# Fitting an antibody to a RelE/ParE family toxin

Let's begin with a tyrosine. It sits on a helix of our target, a RelE/ParE family toxin from a Bacteroidota type II toxin-antitoxin system, with an acidic residue about one turn away on either side. Our binder, an antibody Fv, meets it with the light chain.

Here is the toxin: MSKFALEEIDSIRGKQIFSKLIMDGICLFDEFASKLEEQYKSELDAIGYYMEAVANLQSLPDTKFRELKGGKGDVKEYEFKSRHLRVYVMQQKGGKIIVIGGYKNNQSKDILSFRSIKKQFLDSFKDIKS

And here is the starting Fv: VH: QVQLVQSGAEVKKPGSSVKVSCKASGGTFRDYSIHWVRQAPGQGLEWMGGIAPDSGTTDYNQRFKGRVTITADESTSTAYMELSSLRSEDTAVYYCARLDFSPVEDETQDYWGQGTLVTVSS VL: DIVMTQTPLSLSVTPGQPASISCRSSQSLRSYSGLNLLHWYLQKPGQSPQLLIYFASNRASGVPDRFSGSGSGTDFTLKISRVEAEDVGVYYCMQNRQNPFTFGQGTKLEIK

The two are predicted to dock like this:
């Protein structure tokens, strides 16, 4: 069973709190960001800007931020979008959890991975003792 | 070529409402937010709110809460701003604009309408 | 609200000389991704505002390279290396770091 933690992004200020998912000591989003080719770094910066807009309850067109269709369960799923990049997040009470990033041309596979990780994360609450 | 064309000047009485239109031509209307900014005579610029045209999702400056309504009609590529319960201090030029910024080269969009003067007087 | 304070509020400049405008914000405008969410506009007489600089230092399309922006966090500067007659108007800084978006008071640039 994977162990999960959340790393809050204090530098994203707003009404909604953004956190990064840590799975077995690894932040998959940071790993994606660290391996990103130089030509795409400005697009990741744009997605960071969109995250702050969402944190401040600002509207964005579907070409930048949208709710994913076809998900199961009560936890809403979203994607941040640039020309070549996708970043997948899930709803948290009072904010959003960033799970993984990927390239647009691998989106179908990345959505499956995102949903698998989401399921594992939500299942981990069933094992938590107070 | 993107253009934003606004409806003409209006003279209104206190307590009434005004609805200003902003018609976009060129480019793809649903891809960019439309914002409303006003400027009282001899004064600076004040952001009123914005809308994502494809979803109709809006943001408002809470200073205008309850008085401003921003809408969009994708079929006519037109955004609207309605300001109710008008007062003399609402006399201003009202602009619509695309204020979409991006760090990606050539994706920043800055287009403004010509402005609509709304005069509120008894 | 984030308060944007411009100094000076008025400039009178001999053509060919430099000009500098300061904008200070009441809160940091630095984003998570390291962008400064601070933009500069020029409103020429009788015209709508037009974007000069976005994200503190990027020139908008068609803006001459005599315009430059710098700064980060809460302190930002717009510089014009050599003022020309067409640069006359009111300069505004604007933040979109948080709702409501807010503008500075404006700096009126005139030719001596």
């Amino acid at each position: 069973m994977s162990k999960f933690a959340l790393e809050e992004i204090d530098s994203i200020r707003g009404k909604q709190i953004f956190s990064k998912l840590i799975m077995d000591g690894i932040c998959l989003f940071d790993e994606f960001a660290s391996k990103l080719e130089e030509q795409y770094k400005s697009e990741l910066d744009a997605i960071g800007y969109y995250m702050e807009a969402v944190a401040n309850l600002q509207s964005l067109p579907d070409t930048k931020f949208r709710e994913l269709k076809g998900g199961k369960g009560d936890v809403k799923e979203y994607e941040f979008k640039s020309r070549h990049l996708r970043v997948y997040v899930m709803q948290q009470k009072g904010g959003k959890i960033i799970v993984i990033g990927g390239y647009k041309n691998n989106q179908s596979k990345d959505i499956l991975s995102f949903r698998s990780i989401k399921k594992q994360f939500l299942d981990s609450f069933k094992d938590i003792k107070s | 070529q993107v253009q934003l064309v606004q409806s003409g000047a209006e003279v209104k009485k206190p307590g009434s409402s005004v609805k200003v239109s902003c018609k976009a031509s060129g480019g793809t209307f649903r891809d960019y937010s439309i914002h409303w900014v006003r400027q009282a005579p001899g004064q600076g610029l004040e952001w009123m709110g914005g809308i994502a045209p494809d979803s109709g999702t809006t943001d408002y400056n809470q200073r205008f809460k309850g008085r401003v309504t921003i809408t969009a009609d994708e079929s006519t590529s037109t955004a609207y701003m309605e300001l109710s319960s008008l007062r003399s201090e609402d006399t201003a030029v009202y602009y619509c604009a695309r204020l979409d910024f991006s760090p990606v080269e050539d994706e920043t969009q800055d287009y403004w309408g010509q402005g609509t003067l709304v005069t509120v007087s008894s | 609200d984030i308060v944007m304070t411009q100094t000076p509020l008025s400039l009178s400049v001999t053509p060919g000389q430099p000009a500098s405008i300061s904008c200070r914000s009441s809160q940091s405008l630095r984003s998570y991704s390291g962008l400064n969410l601070l933009h500069w506009y020029l409103q020429k007489p009788g015209q709508s505002p037009q974007l000069l600089i976005y994200f503190a230092s990027n020139r908008a399309s068609g803006v001459p390279d005599r315009f430059s922006g710098s700064g980060s966090g809460t302190d930002f500067t717009l510089k014009i290396s050599r003022v020309e007659a067409e640069d006359v108007g009111v300069y505004y800084c604007m933040q979109n770091r948080q709702n409501p978006f807010t503008f500075g008071q404006g700096t009126k640039l005139e030719i001596k």

Every structure and outcome you'll meet comes from a computer's assessment of a predicted interface, with nothing measured at the bench. Antibody residues carry HC or LC, for heavy or light chain, and are numbered sequentially along each chain. The rest, like our Tyr49, are the toxin's.

## 1. HC E107W + LC Y32F

We open with HC E107W + LC Y32F, and predicted affinity decreases. Originally, HC Glu107 forms a salt bridge with Arg83, while LC Tyr32 rests against Ile9, Ile12 and Glu52. With a charge and a hydroxyl gone, the variant cannot be placed reliably, and either mutation could be responsible.

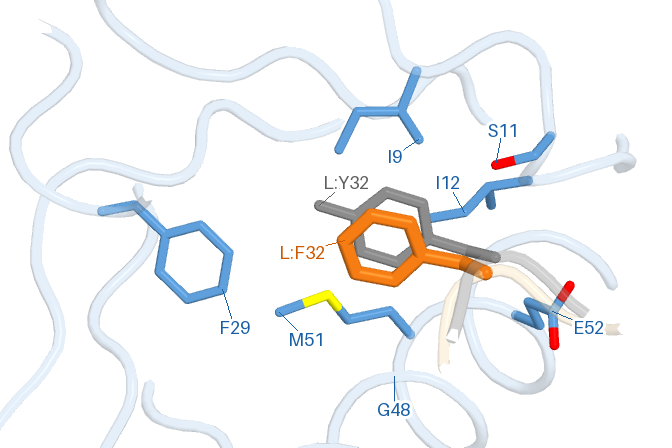
LC Y32F near Ile9, Ile12 and Glu52, with the old side chain gray, the new one orange and the toxin's residues blue. Throughout, dashed lines are the polar contacts of just the one model drawn; the text follows the consensus of the predictions, so the two can differ.

## 2. LC S31K

LC S31K is disfavored by the calculation. The serine only grazes Glu52, so you might imagine lysine reaching it for a salt bridge. But no dependable arrangement emerges, leaving the loss unexplained.

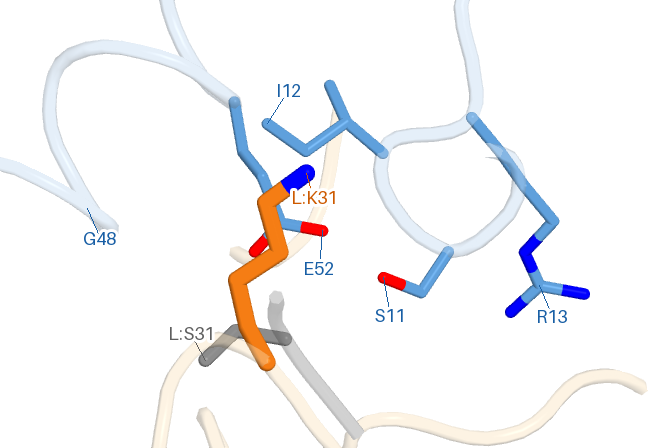
LC S31K, overlaid on the earlier pose, near Arg13 and Glu52.

## 3. HC P103Y + LC S33H

HC P103Y + LC S33H is expected to hurt badly. HC Pro103 lies against Asp45 and Ala46, and LC Ser33 hydrogen-bonds to the Asp45 backbone. The variant's placement is uncertain; perhaps aromatic rings need more room than this helix allows.

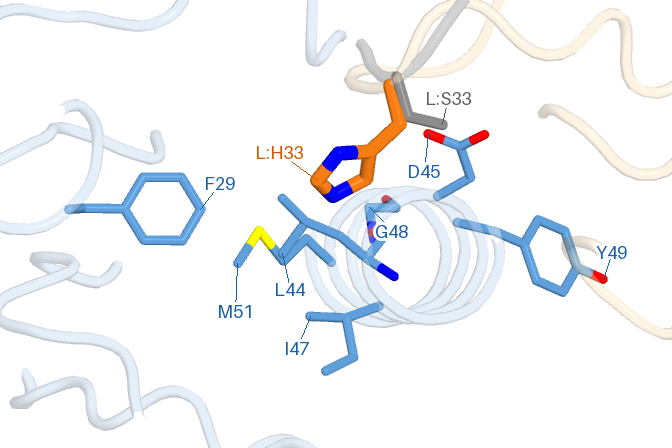
LC S33H, overlaid on the earlier pose, beside Asp45, Gly48 and Tyr49.

## 4. HC A52E

HC A52E is inferior by the score. Alanine skims Ser59, Leu60 and Pro61, a stretch with no positive charge to welcome glutamate. That may be the trouble, though we have no trustworthy structure to check. The starting design remains the current lead.

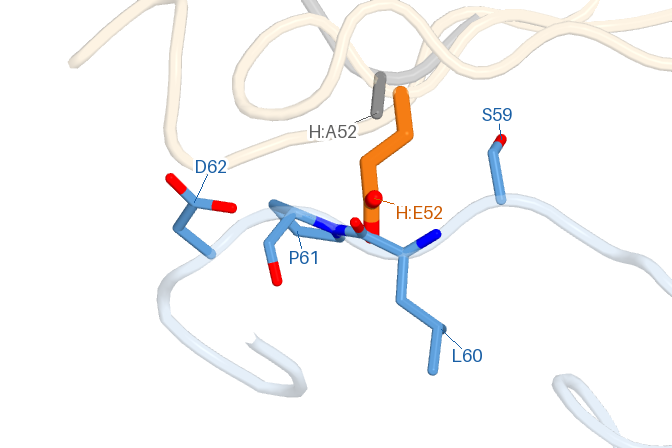
HC A52E, overlaid on the earlier pose, beside Ser59 through Asp62.

## 5. HC T57K + LC N36Q

With HC T57K + LC N36Q, predicted affinity increases sharply, and the pair becomes the current lead. Curiously, HC Lys57 touches Ser59 less than threonine does, and neither amide at LC 36 makes lasting contact with the toxin.

The gains appear elsewhere. HC Asp59 adds a hydrogen bond to Ser59, HC Val104 reaches Ser42, and LC Leu35 settles against Tyr49. This suggests the loops seat themselves better, but we cannot say which mutation does it.

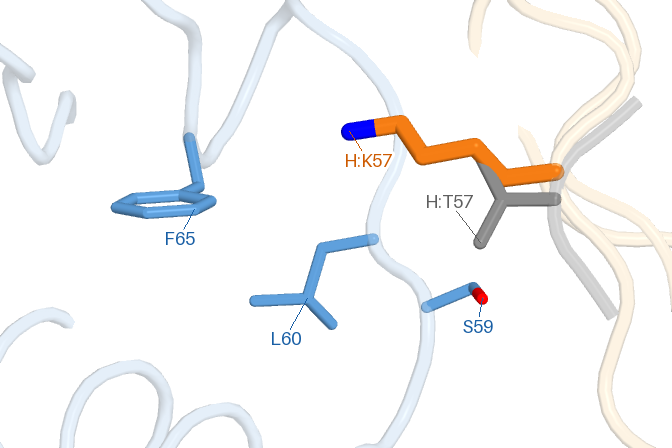
HC T57K near Ser59, Leu60 and Phe65.

## 6. HC D31M + HC S33F

HC D31M + HC S33F is predicted to be beneficial, so both carry forward. Methionine leans on Thr63, as aspartate does. Phenylalanine turns serine's faint touch on Ser59 into real packing, plausibly by filling a gap. Farther away, LC Ser33 gains Gly48 and LC Asn99 gains Gln58. This round alone cannot divide the credit.

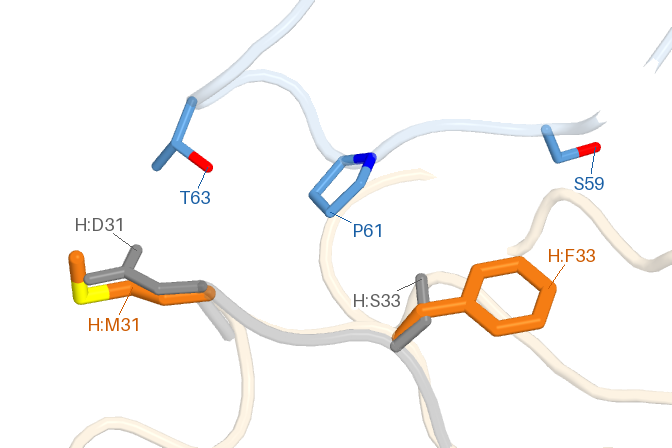
HC D31M + HC S33F beside Ser59, Pro61 and Thr63.

## 7. LC R30Y

The calculation favors LC R30Y, which joins the current lead. Arginine hardly reaches Glu52, whereas tyrosine hydrogen-bonds to Arg13, although LC Asn99 lets go of Gln58. Notice that the new bond uses the antibody's backbone. The benefit may therefore come from removing a positive charge near Arg13.

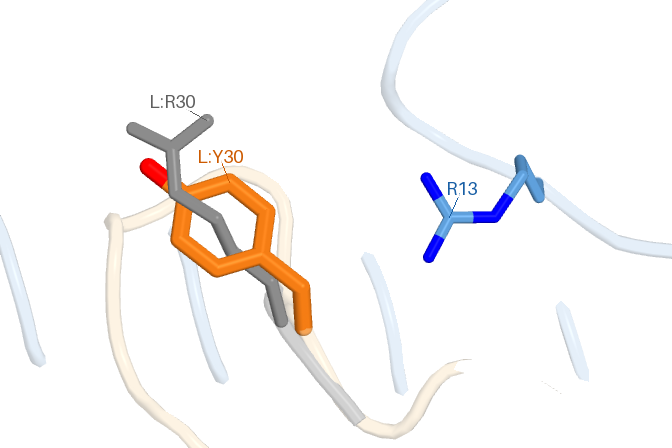
LC R30Y beside Arg13.

## 8. HC A52Y + LC Y32L

HC A52Y + LC Y32L is far inferior by the score. HC Tyr52 now presses on Ser59, Leu60 and Pro61, but HC Met31, HC Phe33 and HC Asp54 each lose a contact along that loop, which suggests crowding. Meanwhile, LC Leu32 keeps Ile9, Ile12 and Gly48 but gives up Ser11 and the backbone hydrogen bond to Glu52. Either change could be costly.

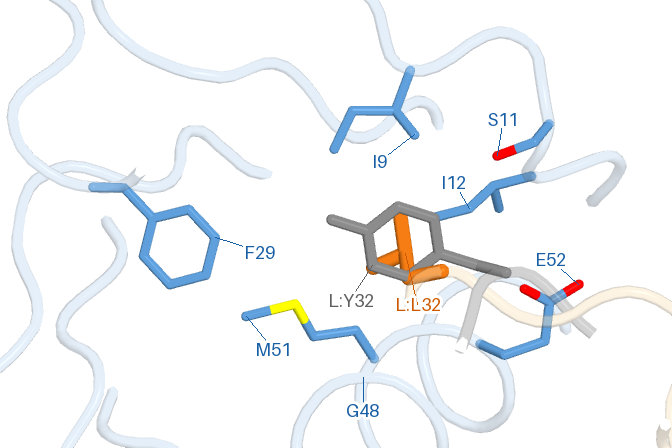
LC Y32L among Ile9, Ser11, Ile12, Gly48 and Glu52.

## 9. LC Y32R + LC N96L

Predicted affinity decreases steeply with LC Y32R + LC N96L. The first puts a charge where tyrosine meets two isoleucines. The second removes the amide that hydrogen-bonds to Tyr49. Both look like poor chemical matches, but the modelled complex is too uncertain to confirm either.

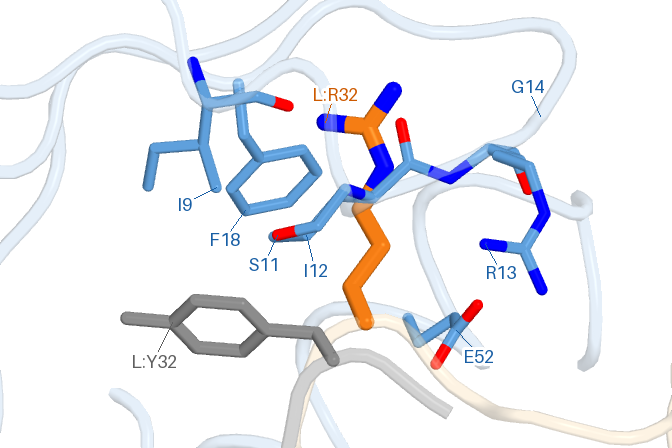
LC Y32R, overlaid on the earlier pose, near Ile9, Ile12 and Glu52.

## 10. LC Y30G

LC Y30G is predicted to be neutral. Glycine keeps the backbone hydrogen bond to Arg13, though LC Ser33 slips off Gly48. So the ring seems dispensable, which fits the idea that shedding arginine is what counts. The current lead retains tyrosine.

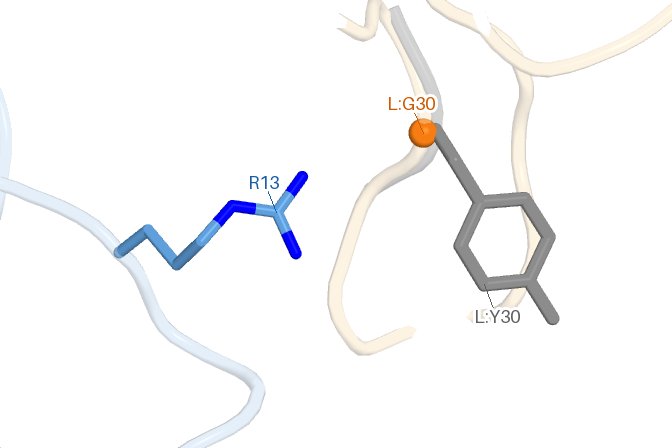
LC Y30G beside Arg13.

## 11. HC V104K + LC S33H

HC V104K + LC S33H is strongly disfavored by the calculation. HC Val104 fits against Ser42 and Glu43, and LC Ser33 against Asp45 and Gly48. Both replacements are larger and may crowd the helix, although the variant finds no convincing position.

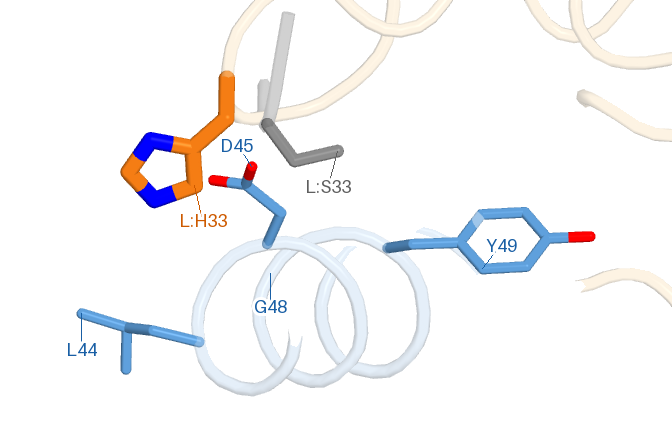
LC S33H, overlaid on the earlier pose, near Leu44, Asp45, Gly48 and Tyr49.

## 12. HC F101Y

HC F101Y leaves predicted affinity about level. Either ring merely brushes Tyr49, and the added hydroxyl finds no partner on the toxin. On the other chain, LC Phe101 picks up Gln58 without evident benefit. The current lead stands.

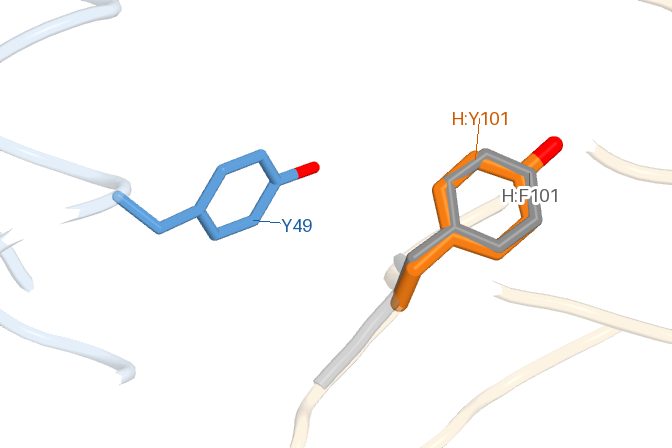
HC F101Y beside Tyr49.

## 13. HC M31D

The reversion HC M31D scores as neutral. Aspartate still rests on Thr63, though the backbone hydrogen bond goes, as does the packing of LC Arg97 against Glu52. Now think back to round 6: if methionine is dispensable, HC Phe33 probably supplies that gain. Methionine stays in the current lead.

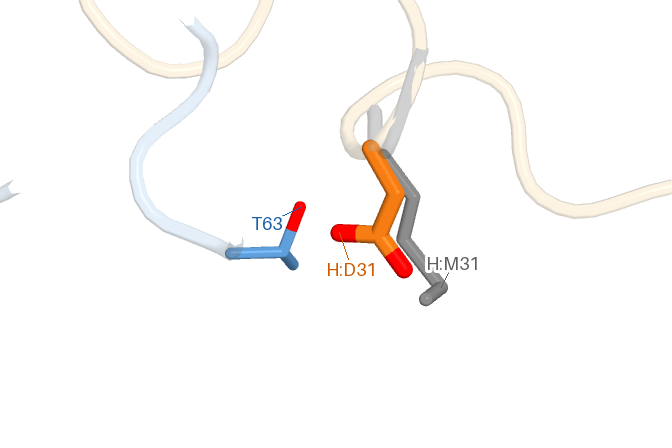
HC M31D beside Thr63.

## 14. LC S31R + LC Y32R

LC S31R + LC Y32R is predicted to be highly deleterious. Both arginines form salt bridges with Glu52, which sounds attractive. But the antibody now sits differently, and LC 32 trades Ile9, Ser11 and Ile12 for contacts confined to the helix. Apparently the charge pairs cannot repay the loss of the earlier fit.

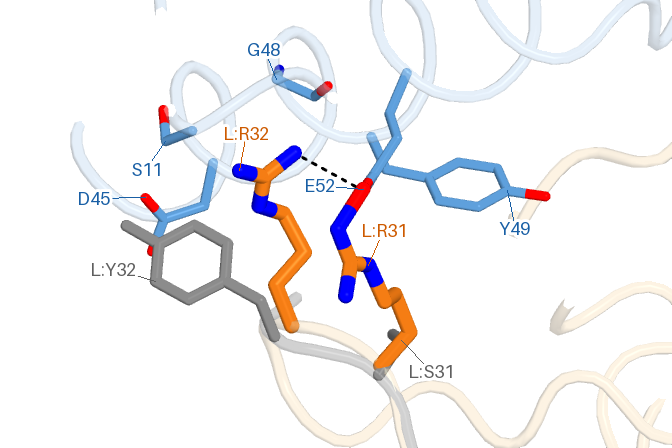
LC S31R + LC Y32R near Gly48, Tyr49 and Glu52, with the old binder overlaid on the new pose.

## 15. HC V104K

On its own, HC V104K is expected to hurt severely. Valine's packing against Ser42 and Glu43 dwindles to a glancing touch on Ser42, and LC Tyr30 loses its bond to Arg13. Lysine makes no salt bridge with Glu43. Despite the nearby acid, this spot seems to suit a compact, nonpolar side chain.

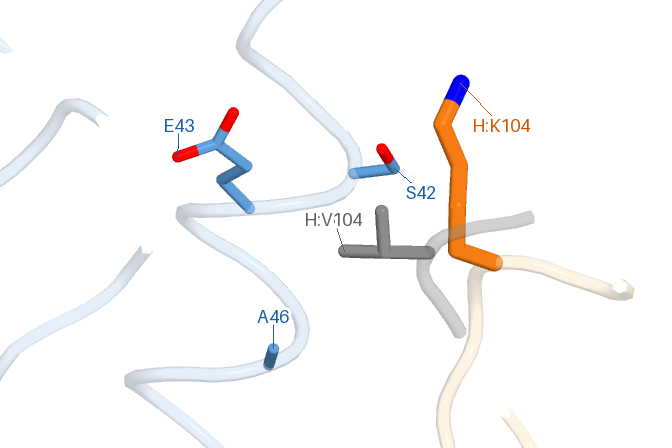
HC V104K beside Ser42, Glu43 and Ala46.

## 16. LC Y32V + LC L37F

The calculation heavily disfavors LC Y32V + LC L37F. Valine holds Ile12 and Glu52 but misses Ile9, Ser11 and Gly48. Phenylalanine keeps leucine's contact with Tyr49 and adds Glu52. HC Lys57 gains bonds to Leu60 and Asp62, yet LC Tyr30, LC Ser33 and LC Leu35 all lose contacts. Together, the mutations seem to unsettle the first light-chain loop.

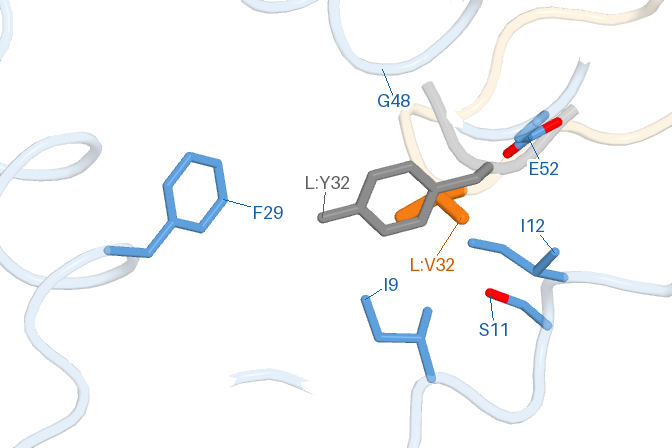
LC Y32V among Ile9, Ile12, Gly48 and Glu52.

## What this toxin wants

Our best design is the one from round 7, far superior to the start by the score. It carries HC D31M + HC S33F + HC T57K + LC R30Y + LC N36Q, and its interface is modelled with confidence.

Here is its sequence: VH: QVQLVQSGAEVKKPGSSVKVSCKASGGTFRMYFIHWVRQAPGQGLEWMGGIAPDSGKTDYNQRFKGRVTITADESTSTAYMELSSLRSEDTAVYYCARLDFSPVEDETQDYWGQGTLVTVSS VL: DIVMTQTPLSLSVTPGQPASISCRSSQSLYSYSGLQLLHWYLQKPGQSPQLLIYFASNRASGVPDRFSGSGSGTDFTLKISRVEAEDVGVYYCMQNRQNPFTFGQGTKLEIK

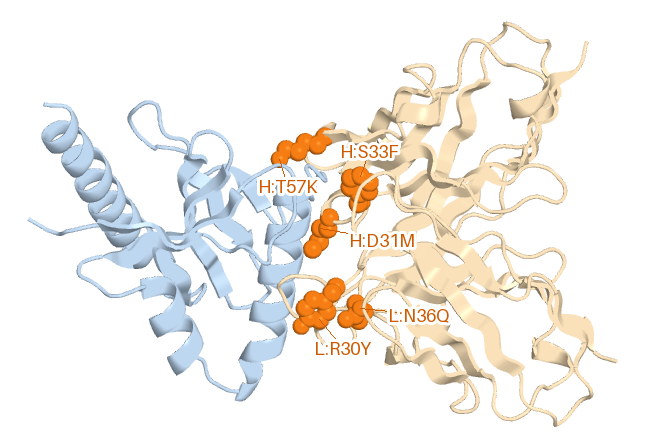
The whole final complex, with the toxin pale blue, the antibody pale orange and the side chains that differ from the start as orange spheres.

So let's return to Tyr49. The predictions favor a nonpolar cradle for it, built from LC Leu35, LC Leu37 and LC Phe55, with a hydrogen bond from LC Asn96. Along the same helix, they favor compact residues: HC Pro103, HC Val104 and LC Ser33. Tyrosine appears to suit LC 32, spanning Ile9, Ile12 and Gly48, although it is never mutated alone.

On the loop around Ser59, the favored design offers aromatic packing from HC Phe33 and hydrogen bonds from HC Asp54 and HC Asp59. Salt bridges join HC Asp100 to Lys64 and LC Arg97 to Glu52. HC Lys57 and LC Gln36 are favored as a pair, despite little direct contact.

Finally, the predictions prefer tyrosine or glycine to arginine at LC 30, and they argue against glutamate at HC 52, extra bulk against the helix, and positive charge at LC 31 or HC 104. An acid nearby is not reason enough to add a base.